# Mutating a minibinder against a Gracilibacillus glutaredoxin domain

The target was a glutaredoxin domain-containing protein from Gracilibacillus.

Target sequence: MEKQQIDIYISNNCNESNEAIDYLTQRNIDFSIKNISQHKEYLYELHQQEIYITPAIIIDKNHQILGFQQNKITELIKA

Starting binder: GDEDWETFSFRDPKDPDKYYALRLNDKTKIAKLVDYNNKKKIKAKADDPAIKEIVEIAKKYGGDEVADALKEFLQ

Here is the predicted structure of the unmutated complex.
Amino acid sequence: MEKQQIDIYISNNCNESNEAIDYLTQRNIDFSIKNISQHKEYLYELHQQEIYITPAIIIDKNHQILGFQQNKITELIKA
Amino acid sequence: GDEDWETFSFRDPKDPDKYYALRLNDKTKIAKLVDYNNKKKIKAKADDPAIKEIVEIAKKYGGDEVADALKEFLQ
Repeated sequence: MEKQQIDIYISNNCNESNEAIDYLTQRNIDFSIKNISQHKEYLYELHQQEIYITPAIIIDKNHQILGFQQNKITELIKA
Repeated sequence: GDEDWETFSFRDPKDPDKYYALRLNDKTKIAKLVDYNNKKKIKAKADDPAIKEIVEIAKKYGGDEVADALKEFLQ
């Protein structure tokens, strides 16, 4: 029984970020929120990966979902 | 550093899962375009022939904000 490490990067005033959080919460998925509007270090983390879009969901540090994509969340994340 | 770059993200309006990012550095006159769907990156100076591909993609999928920024960048 292996636990996935899930981080979601979000920005303030972003409706798509809120939709992603709501969906993950509804599915009872454990995840950590990294708000780039509140903590500049999280923005730099994304930019180091050449990711310039929020929301961005990083799974086990090797898979990424850019934007809110329900089909990919269902495919890659085990609740 | 990172603060010297103006960054835009946009989508194919007919396929919202297709993301692009455009980064412009007016100090160095370097542009970068990232096509996340094809895992392609284009880096070019404003006077480099490769800039044409960046402009084509950005004008096709970007909005007026992107087009205006490119116009300023290429002056």

Every structure and outcome here reflects a computer prediction of the interface, and none was measured in a laboratory.

Trial 1. Y19M greatly increased predicted affinity over the starting design. On the binder's second strand, Tyr19 had rested against the target's Ile53, Leu66 and Gly67. Methionine kept those contacts and also reached the target's Gln69. A flexible, nonpolar side chain probably fitted this largely hydrophobic patch better than a rigid ring. This variant became the parent.

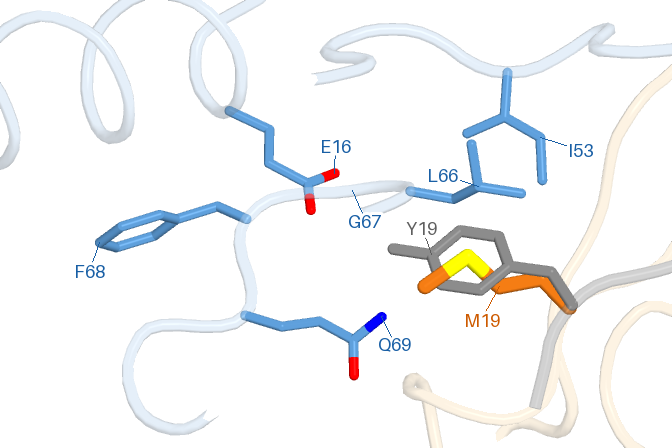
Y19M beside the target's Ile53, Leu66, Gly67 and Gln69, with the old side chain gray, the new one orange and target residues blue. Each close-up shows one of several predicted models, with close polar atoms joined by dashes; the text goes by what most predictions agree on, which may be fewer bonds.

Trial 2. S9P/Y20F/V34I scored above the parent. On the binder's third strand, Val34 had only grazed the target's Tyr52, whereas the larger isoleucine packed against it. Pro9 brushed the target's Tyr52 and Ile53, where serine had sat more firmly on Ile53, and Phe20 stayed as marginal as the tyrosine before it. The binder's Asp2 also lost contact with the target's Tyr44. Better coverage of Tyr52 was a plausible cause, but no mutation was tested alone. All three were carried forward.

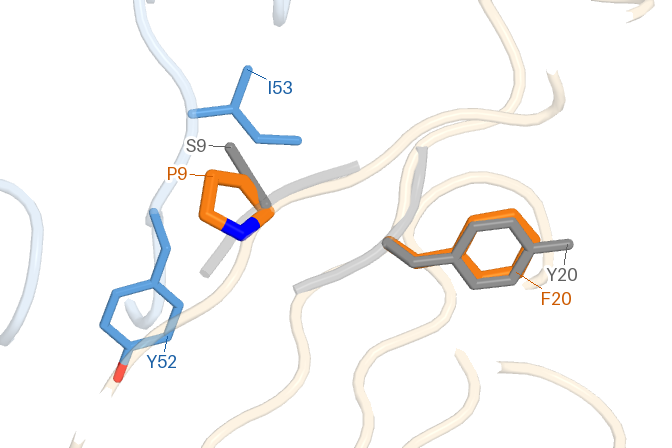
S9P and Y20F near the target's Tyr52 and Ile53.

Trial 3. With R23K, predicted binding was essentially unchanged. Like arginine, lysine on the binder's second strand lay against the target's Tyr52 and hydrogen-bonded to it, and it added a salt bridge to the target's Glu50. Elsewhere, the binder's Pro9 and Ile34 gained packing, while its Asp2 and Met19 lost contacts with the target's His47 and Gln69, respectively. Either long, positive side chain seemed to serve, and the parent kept arginine.

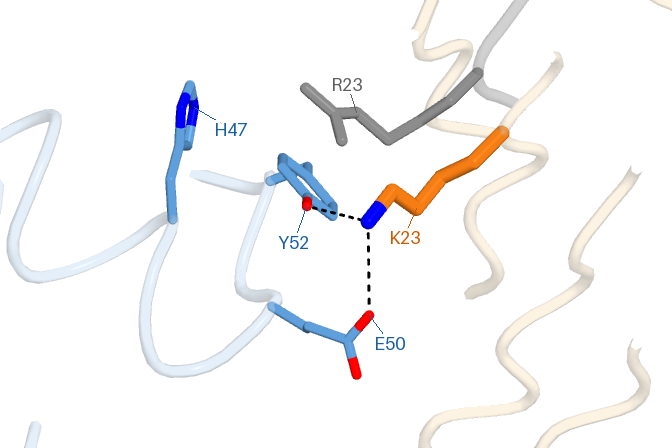
R23K with the target's His47, Glu50 and Tyr52.

Trial 4. T7V ranked higher than the parent. Threonine and valine are similar in shape, and both packed against the target's Tyr52 from the binder's first strand. Trading a hydroxyl for a methyl group likely suited that aromatic neighbor. The binder's Arg23 also gained a salt bridge to the target's Glu50 and its Ile34 packed against the same glutamate, although Asp2 lost its hydrogen bond to the target's His47. Val7 joined the parent.

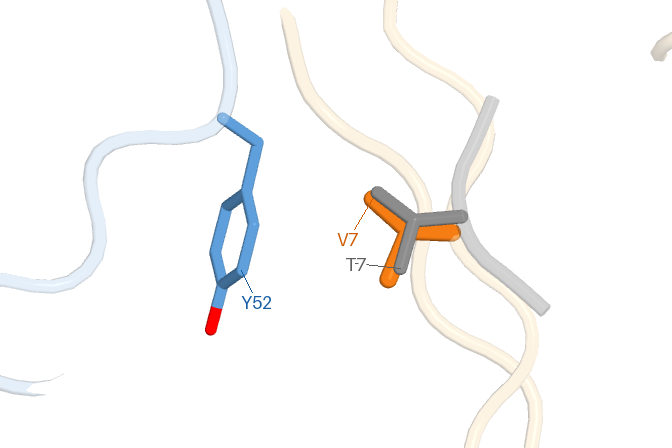
T7V next to the target's Tyr52.

Trial 5. For V7I/A21L/Y36K, predicted affinity decreased sharply, and the binder could not be placed reliably. Its Val7 and Ala21 had both touched the target's Tyr52. Tyr36, in a binder loop, had hydrogen-bonded to the backbone of the target's Glu50 and Tyr52 while packing against Ile53 and Leu66. Crowding at Tyr52, loss of this loop anchor or both could have been responsible. The parent was retained.

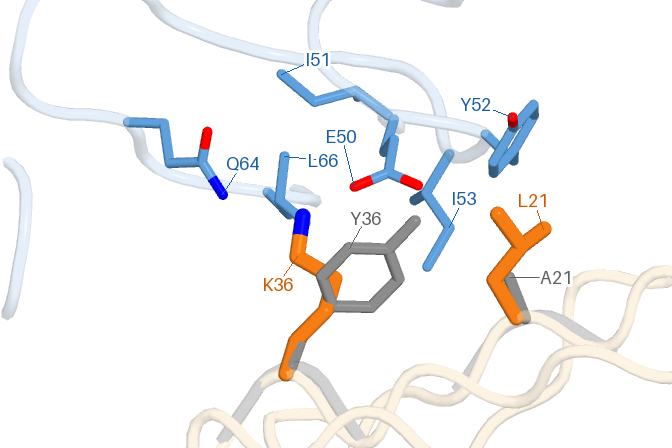
Y36K and A21L laid onto the parent's pose, near the target's Glu50, Tyr52, Ile53 and Leu66.

Trial 6. A50S scored level with the parent. This position in the binder's first helix had no lasting contact with the target as either alanine or serine, so the added hydroxyl had no evident partner there. The binder's Ile34 lost its contact with the target's Glu50 at no apparent cost. The mutation was not kept.

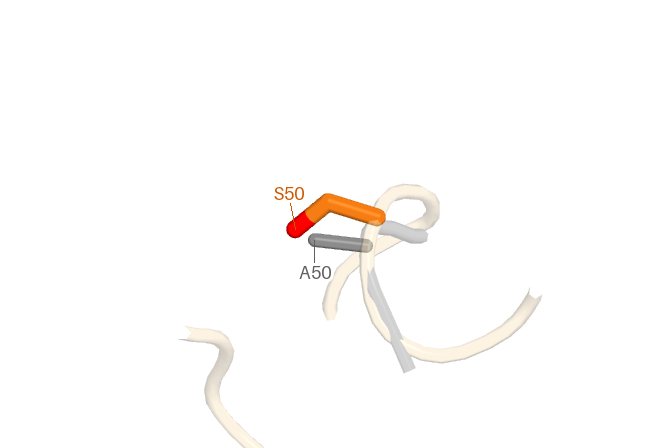
A50S, with no target residue close enough to be drawn.

Trial 7. K59E left predicted affinity about where it was. It reversed a charge in the same binder helix, but neither side chain engaged the target consistently, which probably explained the indifference. Lys59 stayed.

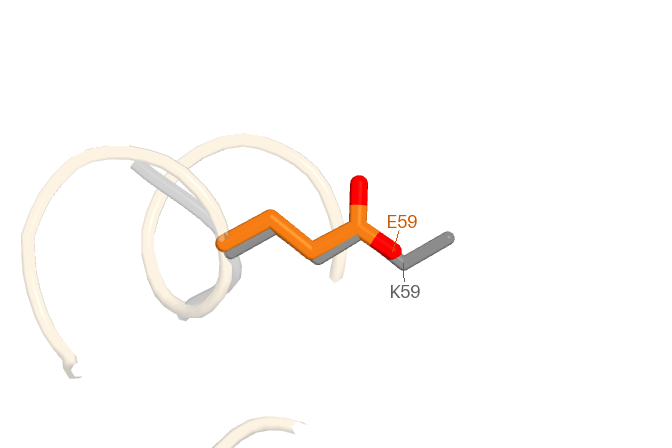
K59E, with no target residue near enough to appear.

Trial 8. R23F made predicted binding much weaker. Phenylalanine still lay against the target's Tyr52, but could form neither arginine's hydrogen bond to it nor the salt bridge to the target's Glu50. The binder's Ala21 and Ile34 also came away from Tyr52. New contacts, from the binder's Lys32 to Glu50 and its Tyr36 to the target's Ile51, did not compensate. Since lysine had been tolerated, the position appeared to need a flexible, positive hydrogen-bond donor. The parent stood.

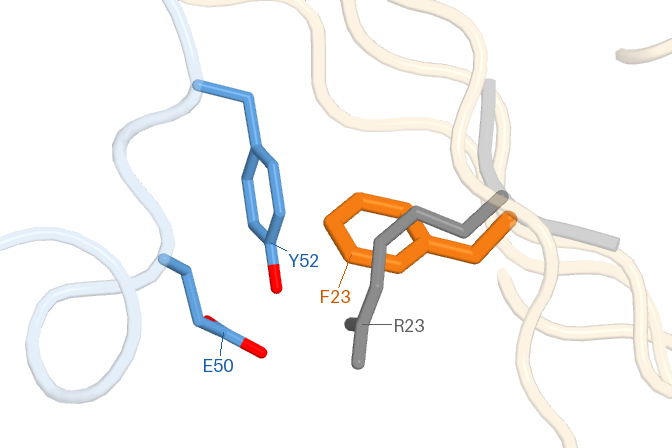
R23F beside the target's Glu50 and Tyr52.

Trial 9. A21I ranked far lower than the parent and gave no dependable binding pose. Alanine's lone methyl group, on the binder's second strand, had sat against the target's Tyr52. A bulky, branched side chain probably left too little room for that ring, which may also have applied to leucine in trial 5. Ala21 was retained.

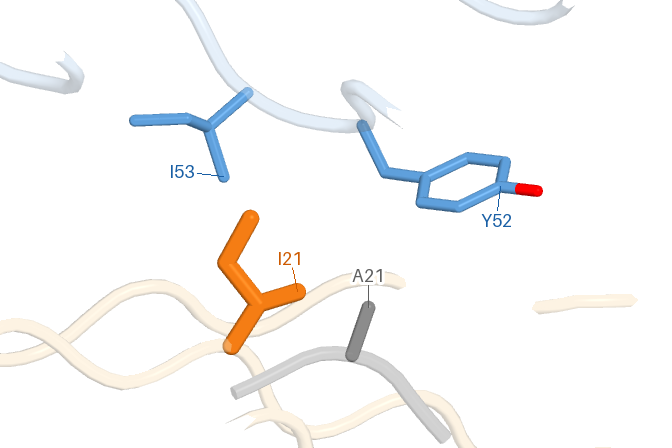
A21I near the target's Tyr52 and Ile53.

Trial 10. D17N/R23K/P49K ranked alongside the parent. In a binder loop, Asn17 touched the target's Gln69 as aspartate had. Lys23 reproduced arginine's contacts with the target's Glu50 and Tyr52, and binder position 49, in the first helix, remained out of steady contact. The binder's Lys32 added a salt bridge to Glu50 without a clear benefit. None of the mutations was adopted.

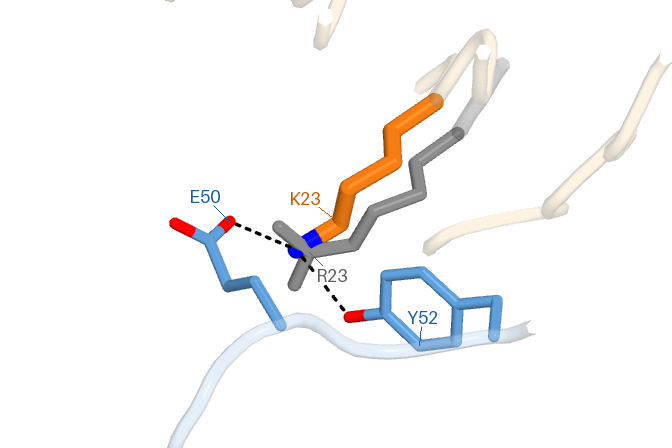
R23K with the target's Glu50 and Tyr52.

Trial 11. D17N on its own made no appreciable difference to predicted binding. Aspartate and asparagine are nearly the same size, and each rested against the target's Gln69, suggesting that the negative charge mattered little. The parent kept Asp17.

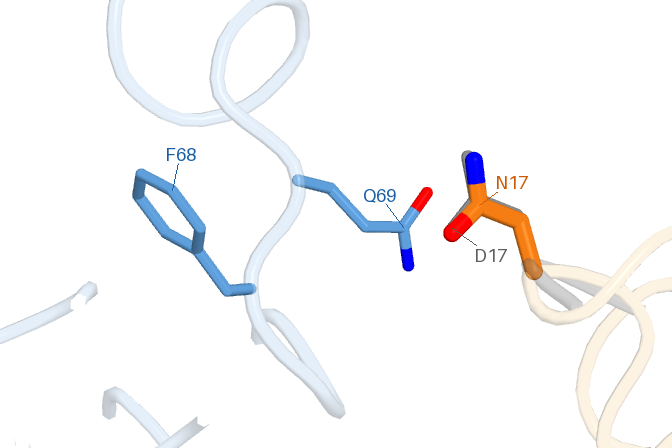
D17N near the target's Phe68 and Gln69.

Trial 12. Y36W scored far below the parent, leaving the binder's placement uncertain. Tryptophan is aromatic too, but it is larger and lacks tyrosine's hydroxyl. It probably could not fit against the target's Ile53 and Leu66 while also hydrogen-bonding to the backbone of Glu50 and Tyr52. The mutation was discarded.

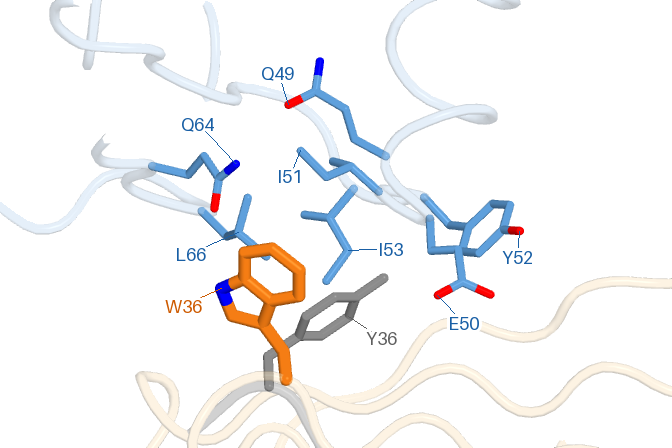
Y36W among the target's Glu50, Tyr52, Ile53 and Leu66.

Trial 13. P9F/R23W/Y36E brought a large decrease in predicted affinity, and no reliable complex emerged. The binder gained a ring where Pro9 had skimmed the target's Tyr52 and Ile53, lost Arg23's charge beside the target's Glu50, and had an acid in place of the Tyr36 anchor. The last two changes echoed trials 8 and 12, but their shares could not be separated. The parent remained.

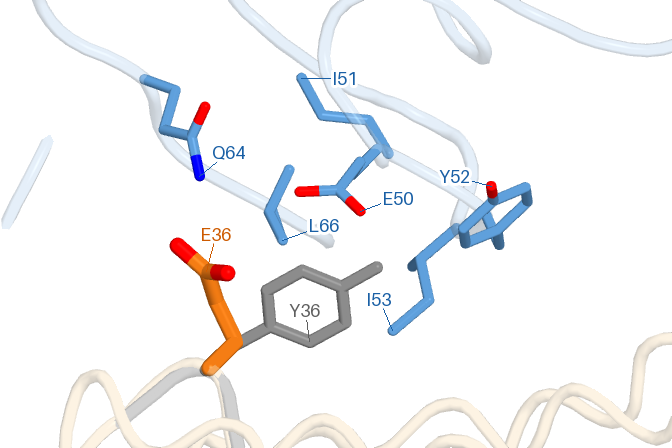
Y36E laid onto the parent's pose, near the target's Glu50, Tyr52, Ile53 and Leu66.

Trial 14. Predicted binding was far weaker with P9M/I34M/Y36H, for which no trustworthy pose was found. Methionines replaced the binder's peripheral Pro9 and its Ile34, which had packed against the target's Glu50 and Tyr52. Histidine, shorter and more polar than tyrosine, may have failed to span the backbone and hydrophobic contacts of Tyr36, though the methionines could also have contributed. The variant was dropped.

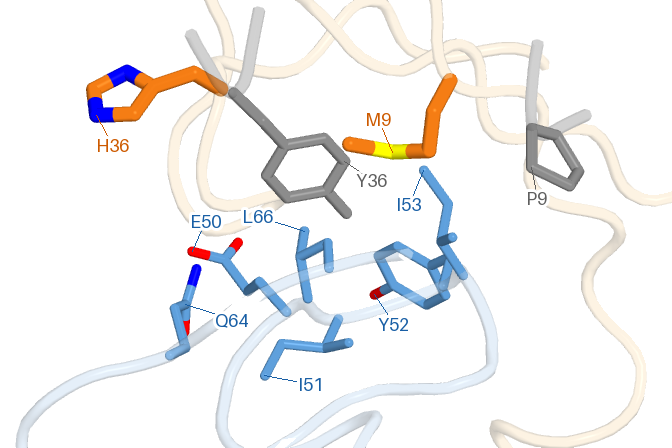
Y36H and P9M laid onto the parent's pose, near the target's Glu50, Tyr52, Ile53 and Leu66.

Trial 15. F20Q/A21K/K41R ranked much lower, and the binder adopted a different pose. Neither Gln20 nor Lys21 held a steady contact, whereas Phe20 had grazed the target's Ile53 and Ala21 had packed against its Tyr52. On the binder's fourth strand, Lys41 had formed a salt bridge with the target's Glu50. Arg41 instead hydrogen-bonded to that residue's backbone and lay against the target's Gln64, with a hydrogen bond between their main chains. Extra bulk at position 21 may have forced the shift, but this was not isolated. The parent was kept.

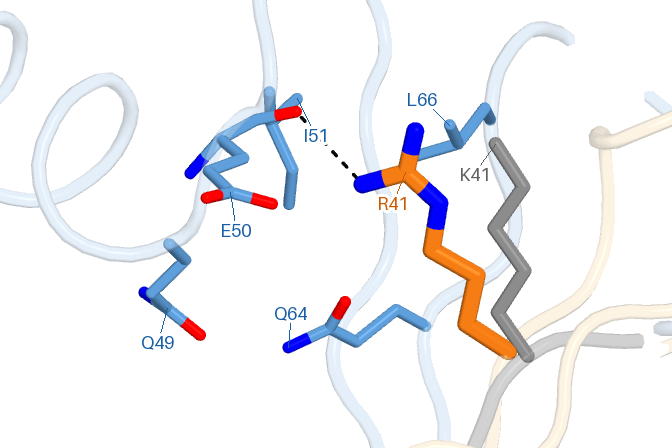
K41R with the old binder laid onto the new pose, near the target's Glu50, Gln64 and Leu66.

Trial 16. R11F/A21I/R23Q scored far below the parent, with no convincing pose. On the binder's first strand, Phe11 could not replace Arg11's salt bridge to the target's Glu16, and Gln23 lacked the charge to pair with the target's Glu50. Because A21I alone had been enough to lose the pose, the trial said little about either arginine. These mutations were not kept.

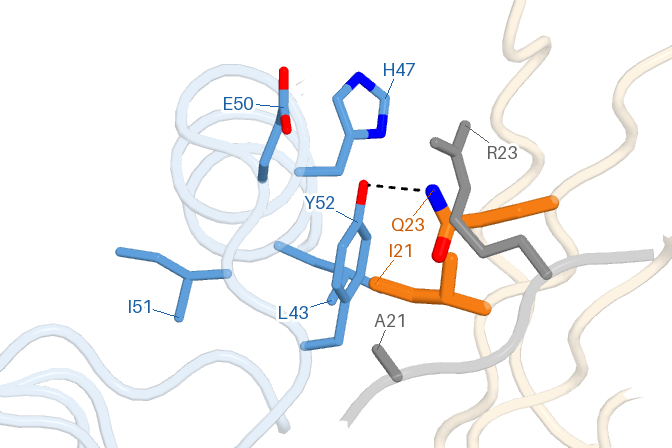
R23Q and A21I near the target's His47, Glu50 and Tyr52.

The best design was the parent established in trial 4, carrying T7V/S9P/Y19M/Y20F/V34I. Its predicted binding was far stronger than that of the starting design, and its interface was modelled with confidence.

Final binder: GDEDWEVFPFRDPKDPDKMFALRLNDKTKIAKLIDYNNKKKIKAKADDPAIKEIVEIAKKYGGDEVADALKEFLQ

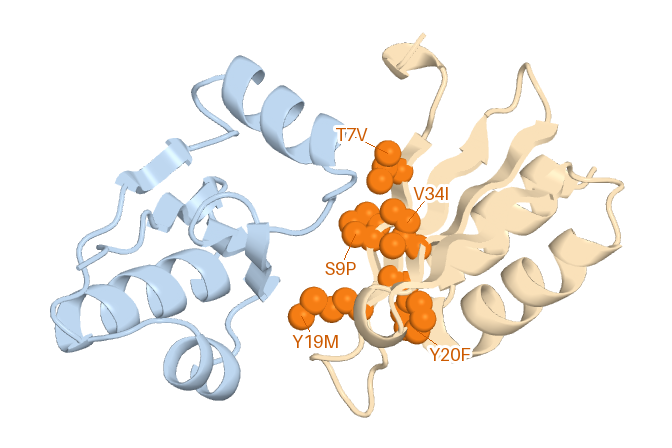
The final complex, with the target pale blue, the binder pale orange and side chains that differ from the start as orange spheres.

The predictions favored a binder that closely surrounded the target's Tyr52, using nonpolar Val7 and Ile34, a very small residue at position 21, and arginine or lysine at position 23 to reach Glu50 as well. Against the target's Ile53 and Leu66, they favored a flexible methionine at binder position 19 and tyrosine at position 36, which also hydrogen-bonded to the target's backbone. The binder's Arg11 and Lys41 paired with the target's Glu16 and Glu50, respectively, although neither was tested alone. Binder position 17 accepted aspartate or asparagine, and the helix mutations away from the interface made little difference. The changes to avoid, according to the predictions, were enlarging the binder's Ala21, putting an aromatic ring at position 23 and replacing Tyr36.